Client: The target is the phage gp6-like head-tail connector protein from Eubacteriales, and the starting binder is a nanobody, each chain numbered sequentially.
Target: MEKLLENVKAELGITINDELIDKNITLKINAVKGYLENGGAKIDINNISGETLSCIAIGVNDLLNNKAGETKFSPAFNMLAMQICRR
Starting nanobody: QVQLVESGGGSVQAGGSLRLSCAASGSIVSDLLMGWYRQAPGKQRELVAAILTDGSIDYADFVKGRFTISRDNAKNTVYLQMNSLKPEDTAVYYCKAVLIRRGRPYLAYLYWGQGTQVTVSS

A model of the two together, with the target as the first chain:
């Protein structure tokens, strides 16, 4: 998880180390990962492909812009998620 | 500009209760990552409780069910209910807020209150 967190933060351009930020991003990573796994994706957090990392980062970005209790994913996320889940 | 004002600190006997308040202005509290931190003399500031934008809550292990963080959106205020207080809880308690702004890159703005003293006598 620590490597995945750092890679997602890098994709989003978040350079600050902060406990609240890290907890929030980790929560969203787990939500996106769970969504993908429910859709059939098999994700090894210790060996993540560039496509899977990009998909997770886009999903986290989408969740960062959602209102509390809402889950809306962008068309870009949905396209990558479908490809990842069909593998 | 987010501003945070803590209140509710004071002195209490061991086993007592206090309720800390953190009134926010400049942003609605549901847009903020918020937390309570504490700093005892000679120690580093440590996270006590966090409440995230989606309402998810996290507590430090030492809380062990004694403290409750909550958020009142109508009052734009975050609370820390502190029960079963121990002398070890004696510290200055700080409210923290983080505002994440969408952009390229994302910008994070960190805000601290001035702190409120909590003293627990044995």
Every structure here, and every gain, loss or neutral effect, is a computational estimate rather than a measurement. The first mutant is L52G/D54V/S56L, all in CDR2, plus Y106S in CDR3. How does it fare?

Consultant: It is predicted to be damaging, so the starting design stays the best. In that design, Y106 lies against the target's L12, I14, N61 and L64 and hydrogen-bonds to N61 and N65. S106 reaches only target G13, and G52 loses L52's contact with target N24. V54 and L56 do settle against target A68 and L27. A likely reason for the loss is size: serine and glycine are too small to cover what tyrosine and leucine covered.

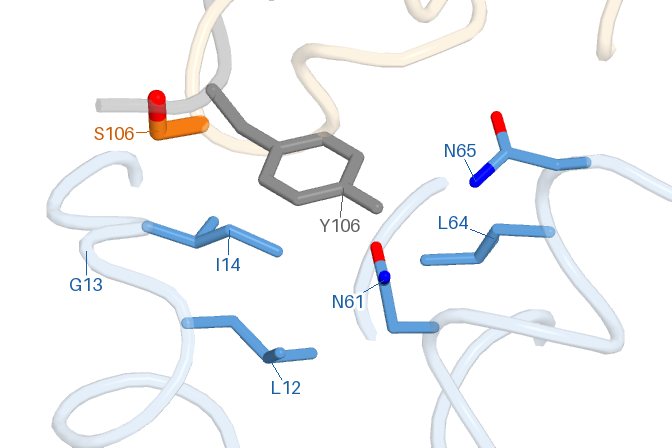
Y106S, with the old side chain gray, the new one orange and target residues including L12, I14, N61 and L64 blue. The close-ups each come from a single predicted structure, whose polar contacts are dashed; some don't hold up in repeat predictions, and the text doesn't count them.

Client: Next, from the same start: V29I and L33F in CDR1, R102K and Y106W in CDR3. What happens at 106 this time?

Consultant: This mutant is predicted to be advantageous and becomes the best design so far, with all four swaps carried forward. W106 now rests on target G13, without tyrosine's earlier contacts, so position 106 doesn't visibly explain the gain. F33 keeps L33's neighbors, target L20, I21 and N24, and K102 stays against target N65. I29 touches nothing, as V29 did. Nearby, the backbone of T53 gains a hydrogen bond to target N24, while Y37 and L47 pick up target L20 and E19. Perhaps the larger, aromatic F33 fills the greasy helix surface better, but the four swaps come as a package.

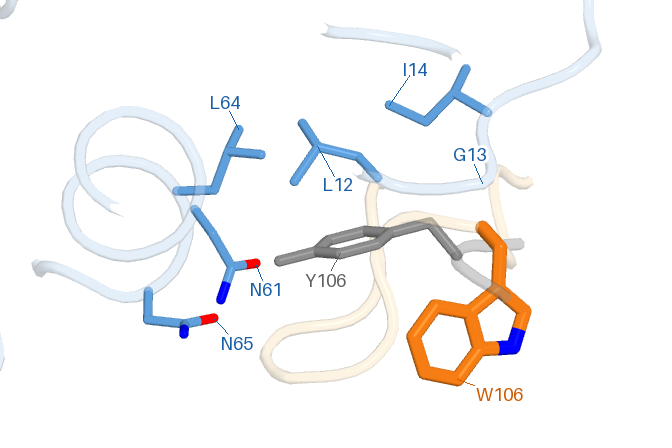
Y106W beside target residues L12, G13, I14, N61, L64 and N65.

Client: On that design, what do F33L, K96I, I100Y and P105G do together?

Consultant: They are predicted to be severely damaging. The model can't settle on a pose, so there are no new contacts to read. What is at stake is clearer: F33 covers target L20, I21 and N24, and K96 in CDR3 forms a salt bridge with target D18. Isoleucine has no charge to offer that aspartate, which is a plausible part of the problem. I100 only grazes target I21 and L64, and P105 sits against target L12 and I14; neither swap can be judged alone.

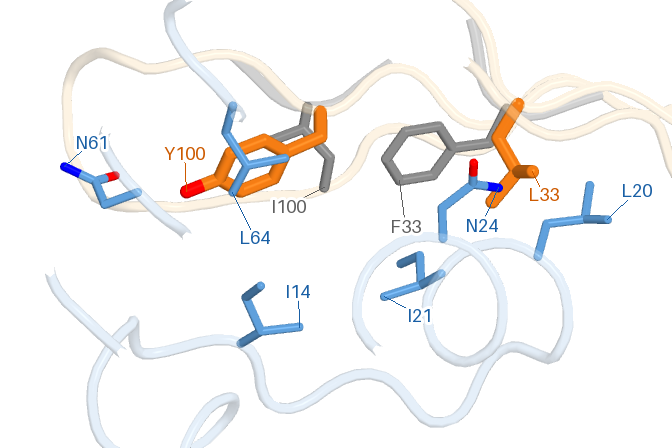
F33L and I100Y laid onto the earlier pose, near target residues including L20, I21, N24 and L64.

Client: What about a smaller change in CDR2, L52N/T53I?

Consultant: Also severely damaging, by prediction, and again without a settled pose. In the best design so far, L52 lies against target K23, N24 and L27, while T53 hydrogen-bonds to N24 and K28 on the same helix. The pair reverses the chemistry: a polar side chain replaces the greasy one, and a greasy one replaces the side chain that can hydrogen-bond. That mismatch may explain the drop, though the two swaps aren't separated.

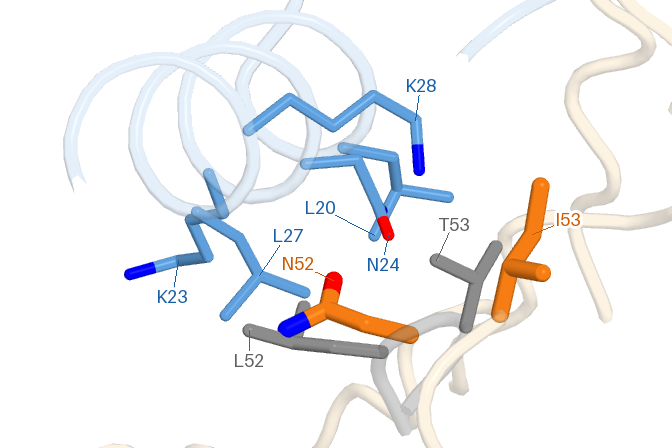
L52N and T53I laid onto the earlier pose, near target residues L20, K23, N24, L27 and K28.

Client: And gentler swaps: M34L, A50S, L52M and P105V?

Consultant: The combination is predicted to be damaging, though less drastically. L34, S50 and M52 keep essentially the contacts of the residues they replace. The changes are elsewhere: V105 loses P105's hold on target L12 and I14, while W106 moves onto those same two residues. K102 trades its contact with target N65 for a hydrogen bond to N61, and D58 no longer lies against target K23. Gains and losses are mixed, so the contacts don't single out a cause.

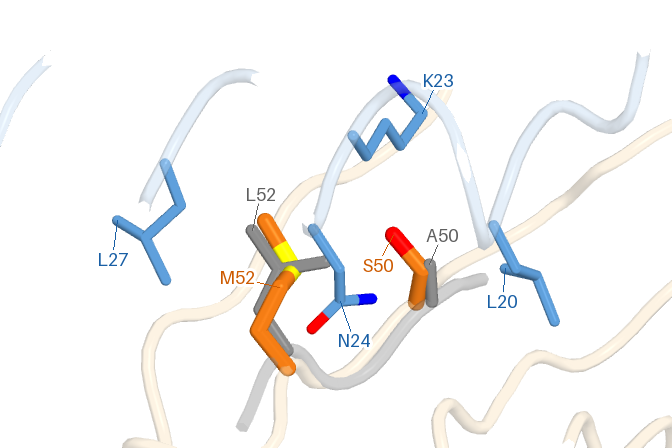
L52M and A50S near target residues L20, K23, N24 and L27.

Client: Now bulk: M34L, D58Y, I100W and P105W. Does more surface help?

Consultant: No, this mutant is predicted to be severely damaging. W100 does lie against target I14, I21 and L64, and W105 against I14 and L64, but the whole binder shifts. L52 leaves target K23 and L27, and T53 loses its backbone hydrogen bond to N24. Y58 still touches target K23 but, being uncharged, can't keep D58's salt bridge with it. L34 changes little, and new contacts from L47, D54 and A108 don't rescue the prediction. The likely reason is size: two large rings in CDR3 may push the rest out of place.

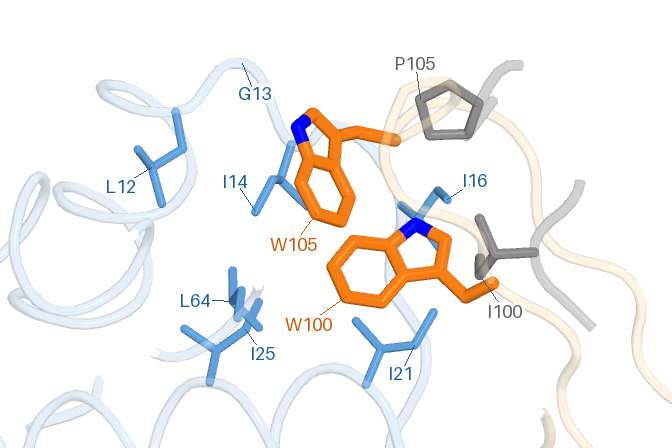
P105W and I100W, with the old binder laid onto the new pose, near target residues including L12, I14, I21 and L64.

Client: How does the best design so far take F33V, T53A, D54L and V98L?

Consultant: Badly: the prediction is a large loss, with no settled pose. F33 and V98 both cover target L20 and I21, T53 hydrogen-bonds to target N24 and K28, and D54 sits against target L27. Alanine can't replace threonine's side-chain hydrogen bonds, and valine is smaller than phenylalanine. Either could matter, but nothing here isolates them.

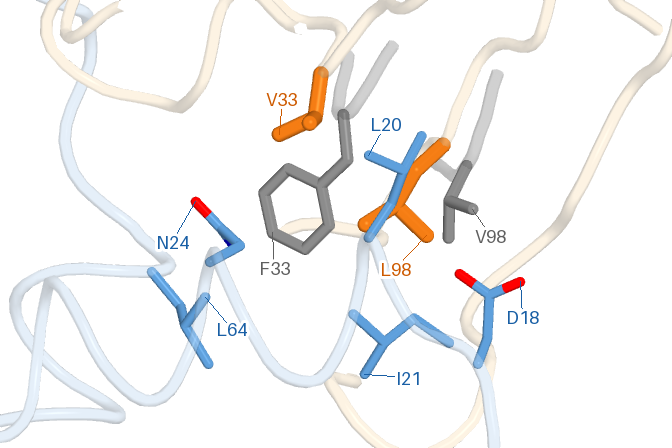
F33V and V98L near target residues D18, L20, I21, N24 and L64.

Client: Two CDR3 swaps next, I100L and P105G. P105G has appeared before, in a losing group.

Consultant: Here it belongs to a mutant predicted to be advantageous, which becomes the best design so far with both swaps kept. L100 settles against target L64, which I100 only grazed. G105 gives up most of P105's contact, but W106 now lies against target L12 and pairs with it backbone to backbone. K102 exchanges its contact with target N65 for a hydrogen bond to N61. Glycine's small size and flexibility may let the loop bring W106 in, though I100L could equally contribute.

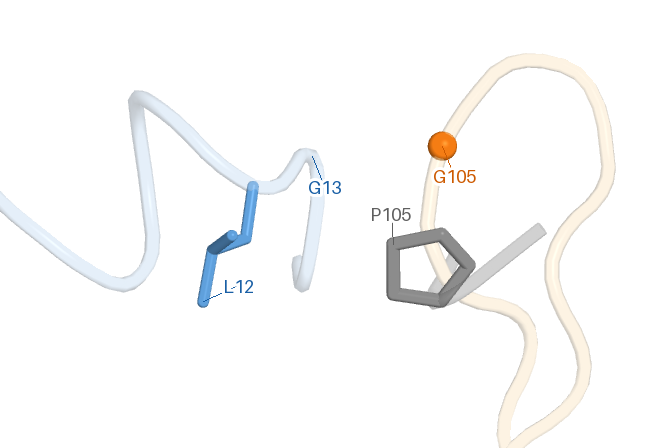
P105G, with the old binder laid onto the new pose, near target residues L12 and G13.

Client: On this new best, what about S30N, L52V, D58K and W106F?

Consultant: Predicted to be severely damaging, with no settled pose. D58K is the easiest to question: D58 forms a salt bridge with target K23, and lysine would set two positive charges against each other. W106 now touches target L12, I14, N61, L64 and N65 and hydrogen-bonds to N61, which phenylalanine's side chain can't do. L52 lies against K23, N24 and L27, while S30 only grazes A68. The blame can't be divided among the four.

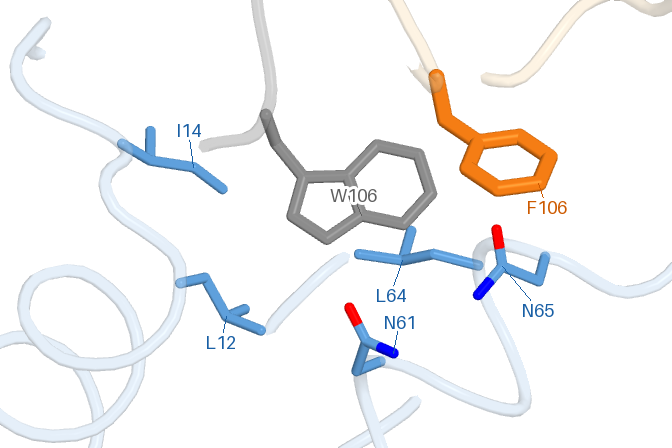
W106F laid onto the earlier pose, near target residues L12, I14, N61, L64 and N65.

Client: Then S30N, M34L, D54G and L100I, which returns position 100 to isoleucine?

Consultant: That mutant is predicted to be damaging. I100 lies against target I21 instead of L64, and G54, with no side chain, loses D54's contact with target L27. N30 loses S30's faint touch on A68, and L34 behaves like M34. Y37 also drops its hydrogen bond to target E19, and A108 comes away from I16. Lost coverage is the plain inference, shared among several positions.

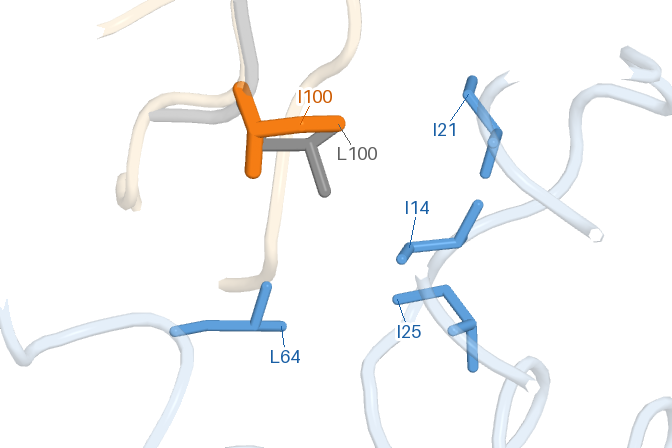
L100I near target residues I14, I21, I25 and L64.

Client: Can the target's lysines reward an acid in CDR2? The mutant is L52D/V98Y.

Consultant: One does respond, yet the pair is predicted to be severely damaging. D52 forms a salt bridge with target K28 but gives up L52's contacts with K23, N24 and L27. Y98 still lies against target L20 and I21, as V98 did, while F33 loses both, and Y37 loses its hydrogen bond to E19. The new charge probably doesn't repay the lost greasy contact, though V98Y may share the blame.

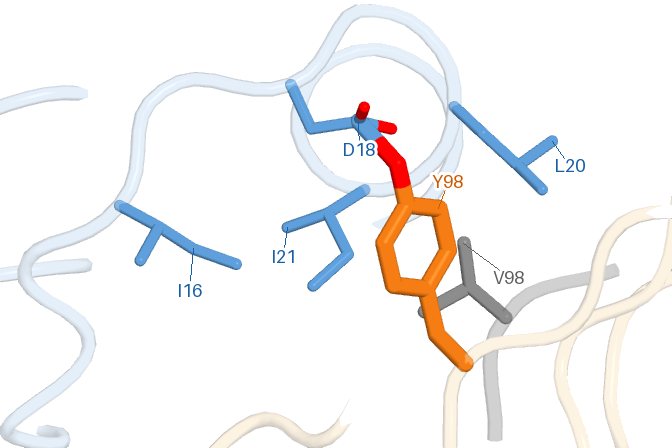
V98Y near target residues I16, D18, L20 and I21.

Client: What if F33N and W106F are combined?

Consultant: The prediction is again a large loss. N33 hydrogen-bonds to target N24 but no longer covers L20 and I21, a poor exchange for a polar side chain on a greasy patch. F106 keeps the backbone pairing with target L12 and most of tryptophan's contacts, but loses the hydrogen bond to N61 and the touch on N65. T53's hydrogen bonds to target N24 and K28 disappear too.

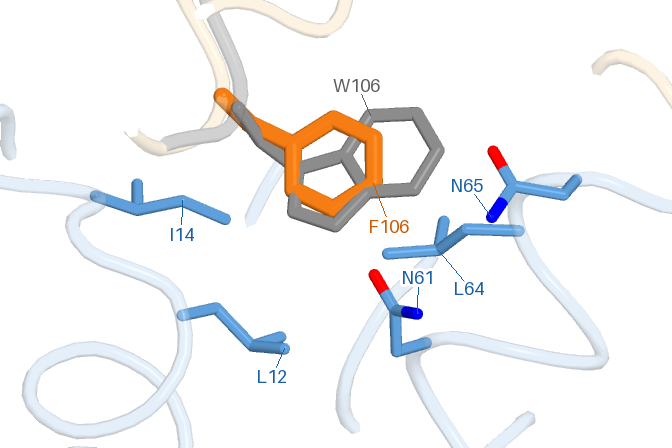
W106F near target residues L12, I14, N61, L64 and N65.

Client: Now a more polar set: I57T in CDR2, with K102Q, L107D and A108S in CDR3?

Consultant: It is predicted to be advantageous and becomes the best design so far, so all four swaps stay. Q102 hydrogen-bonds to both target N61 and N65, where K102 reached only N61. An uncharged amide suits two asparagines, which may be part of the gain. S108 stays against target I16. T57 and D107 touch nothing on the target, like the residues they replace, so the contacts can't say what they add.

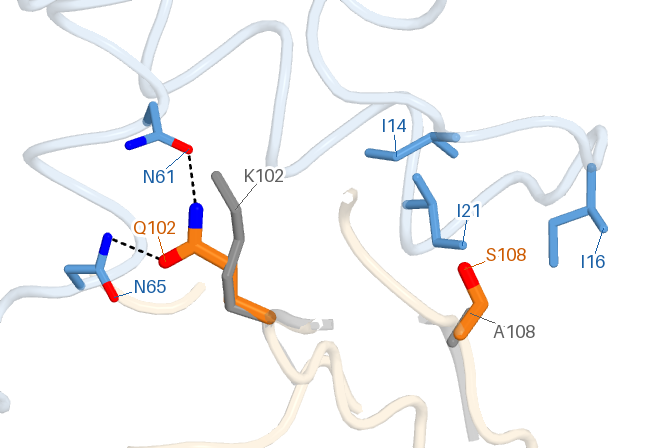
K102Q and A108S near target residues I14, I16, I21, N61 and N65.

Client: Does that design accept L52I, D58E, L100F and G105D?

Consultant: No, the group is predicted to be severely damaging, even though many contacts survive. E58 keeps the salt bridge with target K23, and F100 adds I14 to I21 and L64. But I52 loses K23, D105 loses G105's light touch on L12, T53 loses hydrogen bonds to N24 and K28, and Q102 loses its bond to N61. Phenylalanine's extra bulk at 100 may disturb its neighbors, though four swaps leave that open.

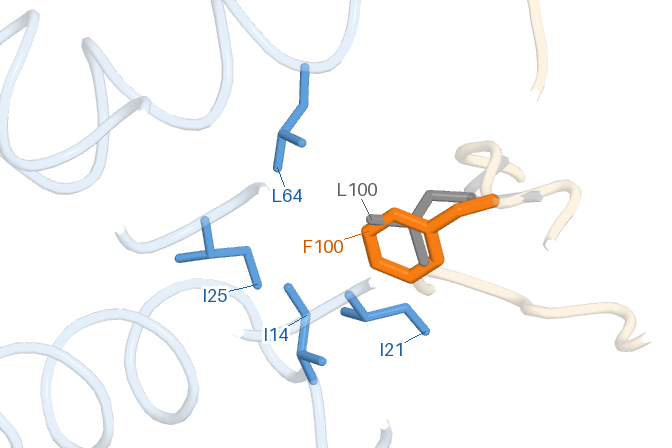
L100F near target residues I14, I21, I25 and L64.

Client: And F33A, L52F, W106Y and L110G?

Consultant: Severely damaging, according to the prediction. A33 touches only target N24, and G110 loses L110's contact with I16. Y106 keeps the hydrogen bond to target N61 but covers only L12 and I14, without the backbone pairing to L12. F52 actually adds L20 to L52's contacts, and D31 and Y37 find new hydrogen bonds, while Y37's bond to E19, T53's backbone bond to N24 and D54's contact with L27 go. Smaller side chains at 33, 106 and 110 probably leave greasy surface uncovered.

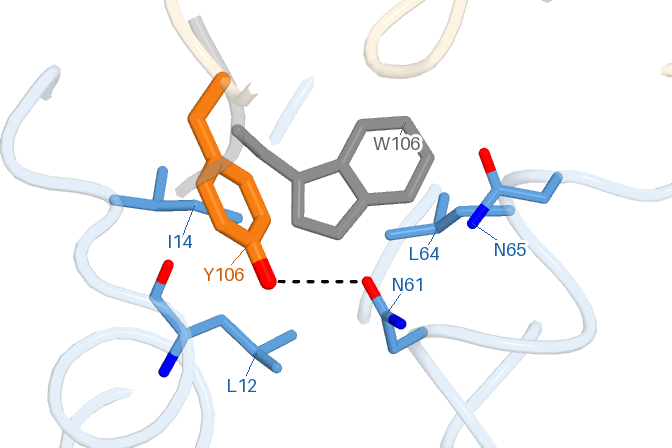
W106Y near target residues L12, I14, N61, L64 and N65.

Client: How about Q102L/W106M?

Consultant: This is another large predicted loss. L102 lies against target I14 and L64 but loses both asparagine hydrogen bonds. M106 merely grazes G13, abandoning everything W106 held. L100 also slides from target I21 to I14, and S108 leaves I16. Methionine lacks tryptophan's broad ring and its hydrogen-bonding group, a likely reason, with Q102L as a possible partner in the loss.

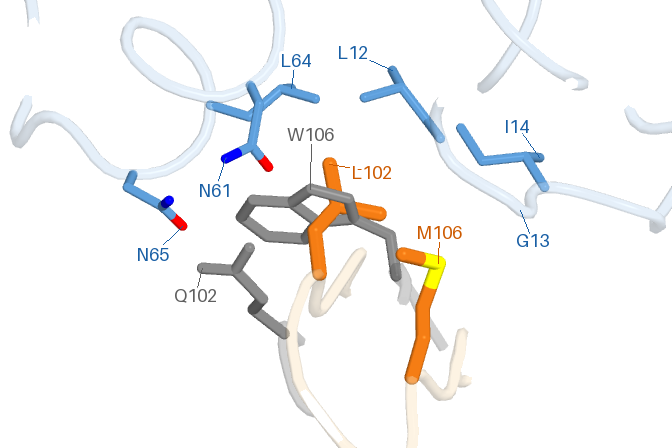
W106M and Q102L near target residues including L12, G13, N61, L64 and N65.

Client: L52F appears again, now with S108A only. Any better?

Consultant: It is still predicted to be damaging, though not to the largest degree. F52 touches target L20 and N24 but leaves K23 and L27. T53 loses its backbone bond to N24 and its bond to K28, and L47 replaces Y37 against L20. A108 stays on target I16, so the visible disruption lies around CDR2, where the bulkier ring may fit less well than leucine.

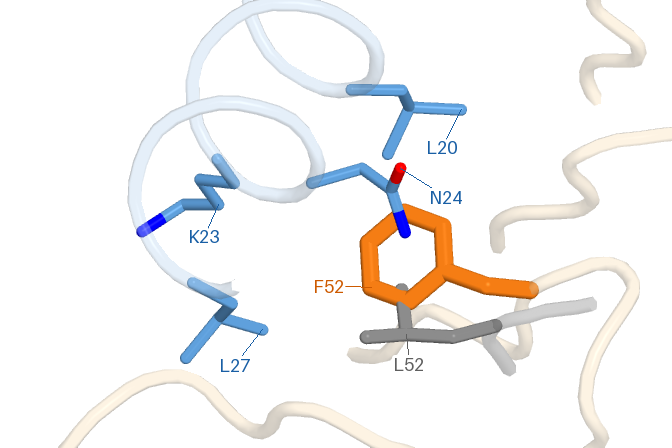
L52F, with the old binder laid onto the new pose, near target residues L20, K23, N24 and L27.

Client: What of G35S, D58S, K96M and L110F?

Consultant: Severely damaging, by prediction, and no pose settles. D58 and K96 form salt bridges with target K23 and D18, and both replacements are uncharged, so losing two charge pairs is the likeliest reason. G35 only grazes target L20, and L110 sits against I16; their shares are unknown.

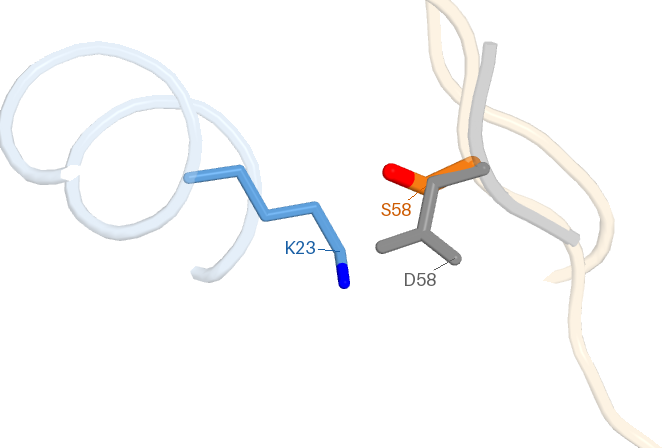
D58S laid onto the earlier pose, near target residue K23.

Client: Finally, L100F/S108N on the best design so far?

Consultant: The pair is predicted to be severely damaging. F100 again gains target I14 while keeping I21 and L64, and N108 moves from I16 to I21. In return, Q102 loses its hydrogen bond to N61, and W106 comes off I14. Added bulk at both positions probably crowds CDR3.

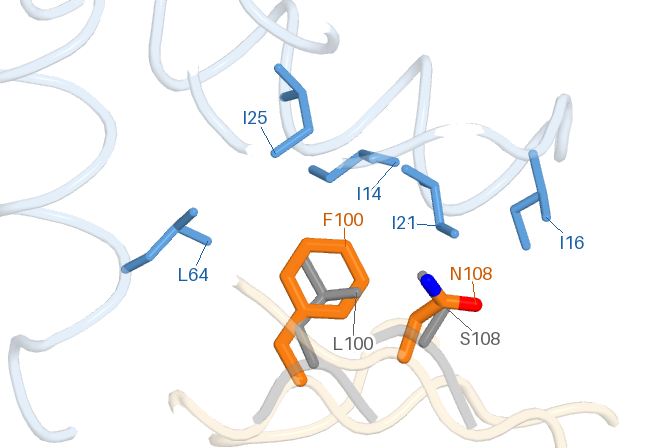
L100F and S108N near target residues I14, I16, I21, I25 and L64.

Client: Which design ends up best overall?

Consultant: The one that gained I57T/K102Q/L107D/A108S. Against the start it carries V29I, L33F, I57T, I100L, R102Q, P105G, Y106W, L107D and A108S, and it is predicted to be far more advantageous.
Final nanobody: QVQLVESGGGSVQAGGSLRLSCAASGSIISDLFMGWYRQAPGKQRELVAAILTDGSTDYADFVKGRFTISRDNAKNTVYLQMNSLKPEDTAVYYCKAVLLRQGRGWDSYLYWGQGTQVTVSS

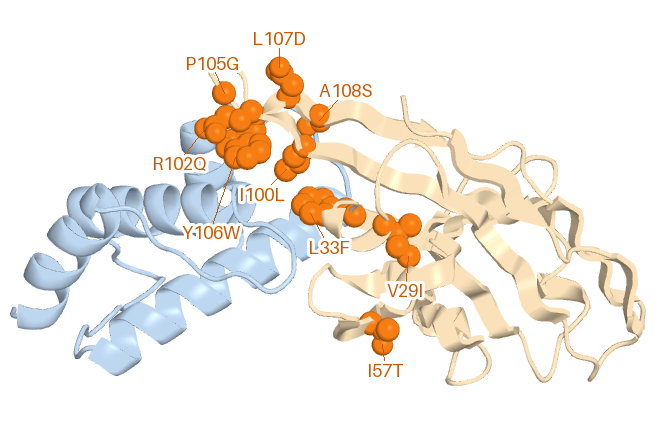
The whole final complex, with the target pale blue, the binder pale orange and the side chains that differ from the start as orange spheres.

Client: So what does this target want from a binder?

Consultant: The predictions favor a greasy center framed by matched polar contacts. On the binder, F33 and V98 cover target L20 and I21, and every replacement tried for F33 sits in a mutant with a large predicted loss. L52 suits target K23, N24 and L27; polar, acidic, smaller, branched and aromatic substitutes all appear in losing groups. Position 100 favors leucine against I21 and L64, while the aromatic rings tried there always accompany large losses, even when they add contacts.

W106 favors a broad ring that can also hydrogen-bond, meeting target L12, I14, L64 and N61. Nearby, Q102 suits N61 and N65, and G105 appears to work alongside W106, though glycine there also occurs in one losing group.

For charge, keep D58 facing target K23 and K96 facing D18. Even D58E, which keeps its salt bridge, sits in a losing group. T53 is best left able to hydrogen-bond to N24 and K28. Avoid trading greasy coverage for a lone polar contact, or adding bulk just to touch more. Most swaps were tested in groups, so these are leanings for single positions, not proofs.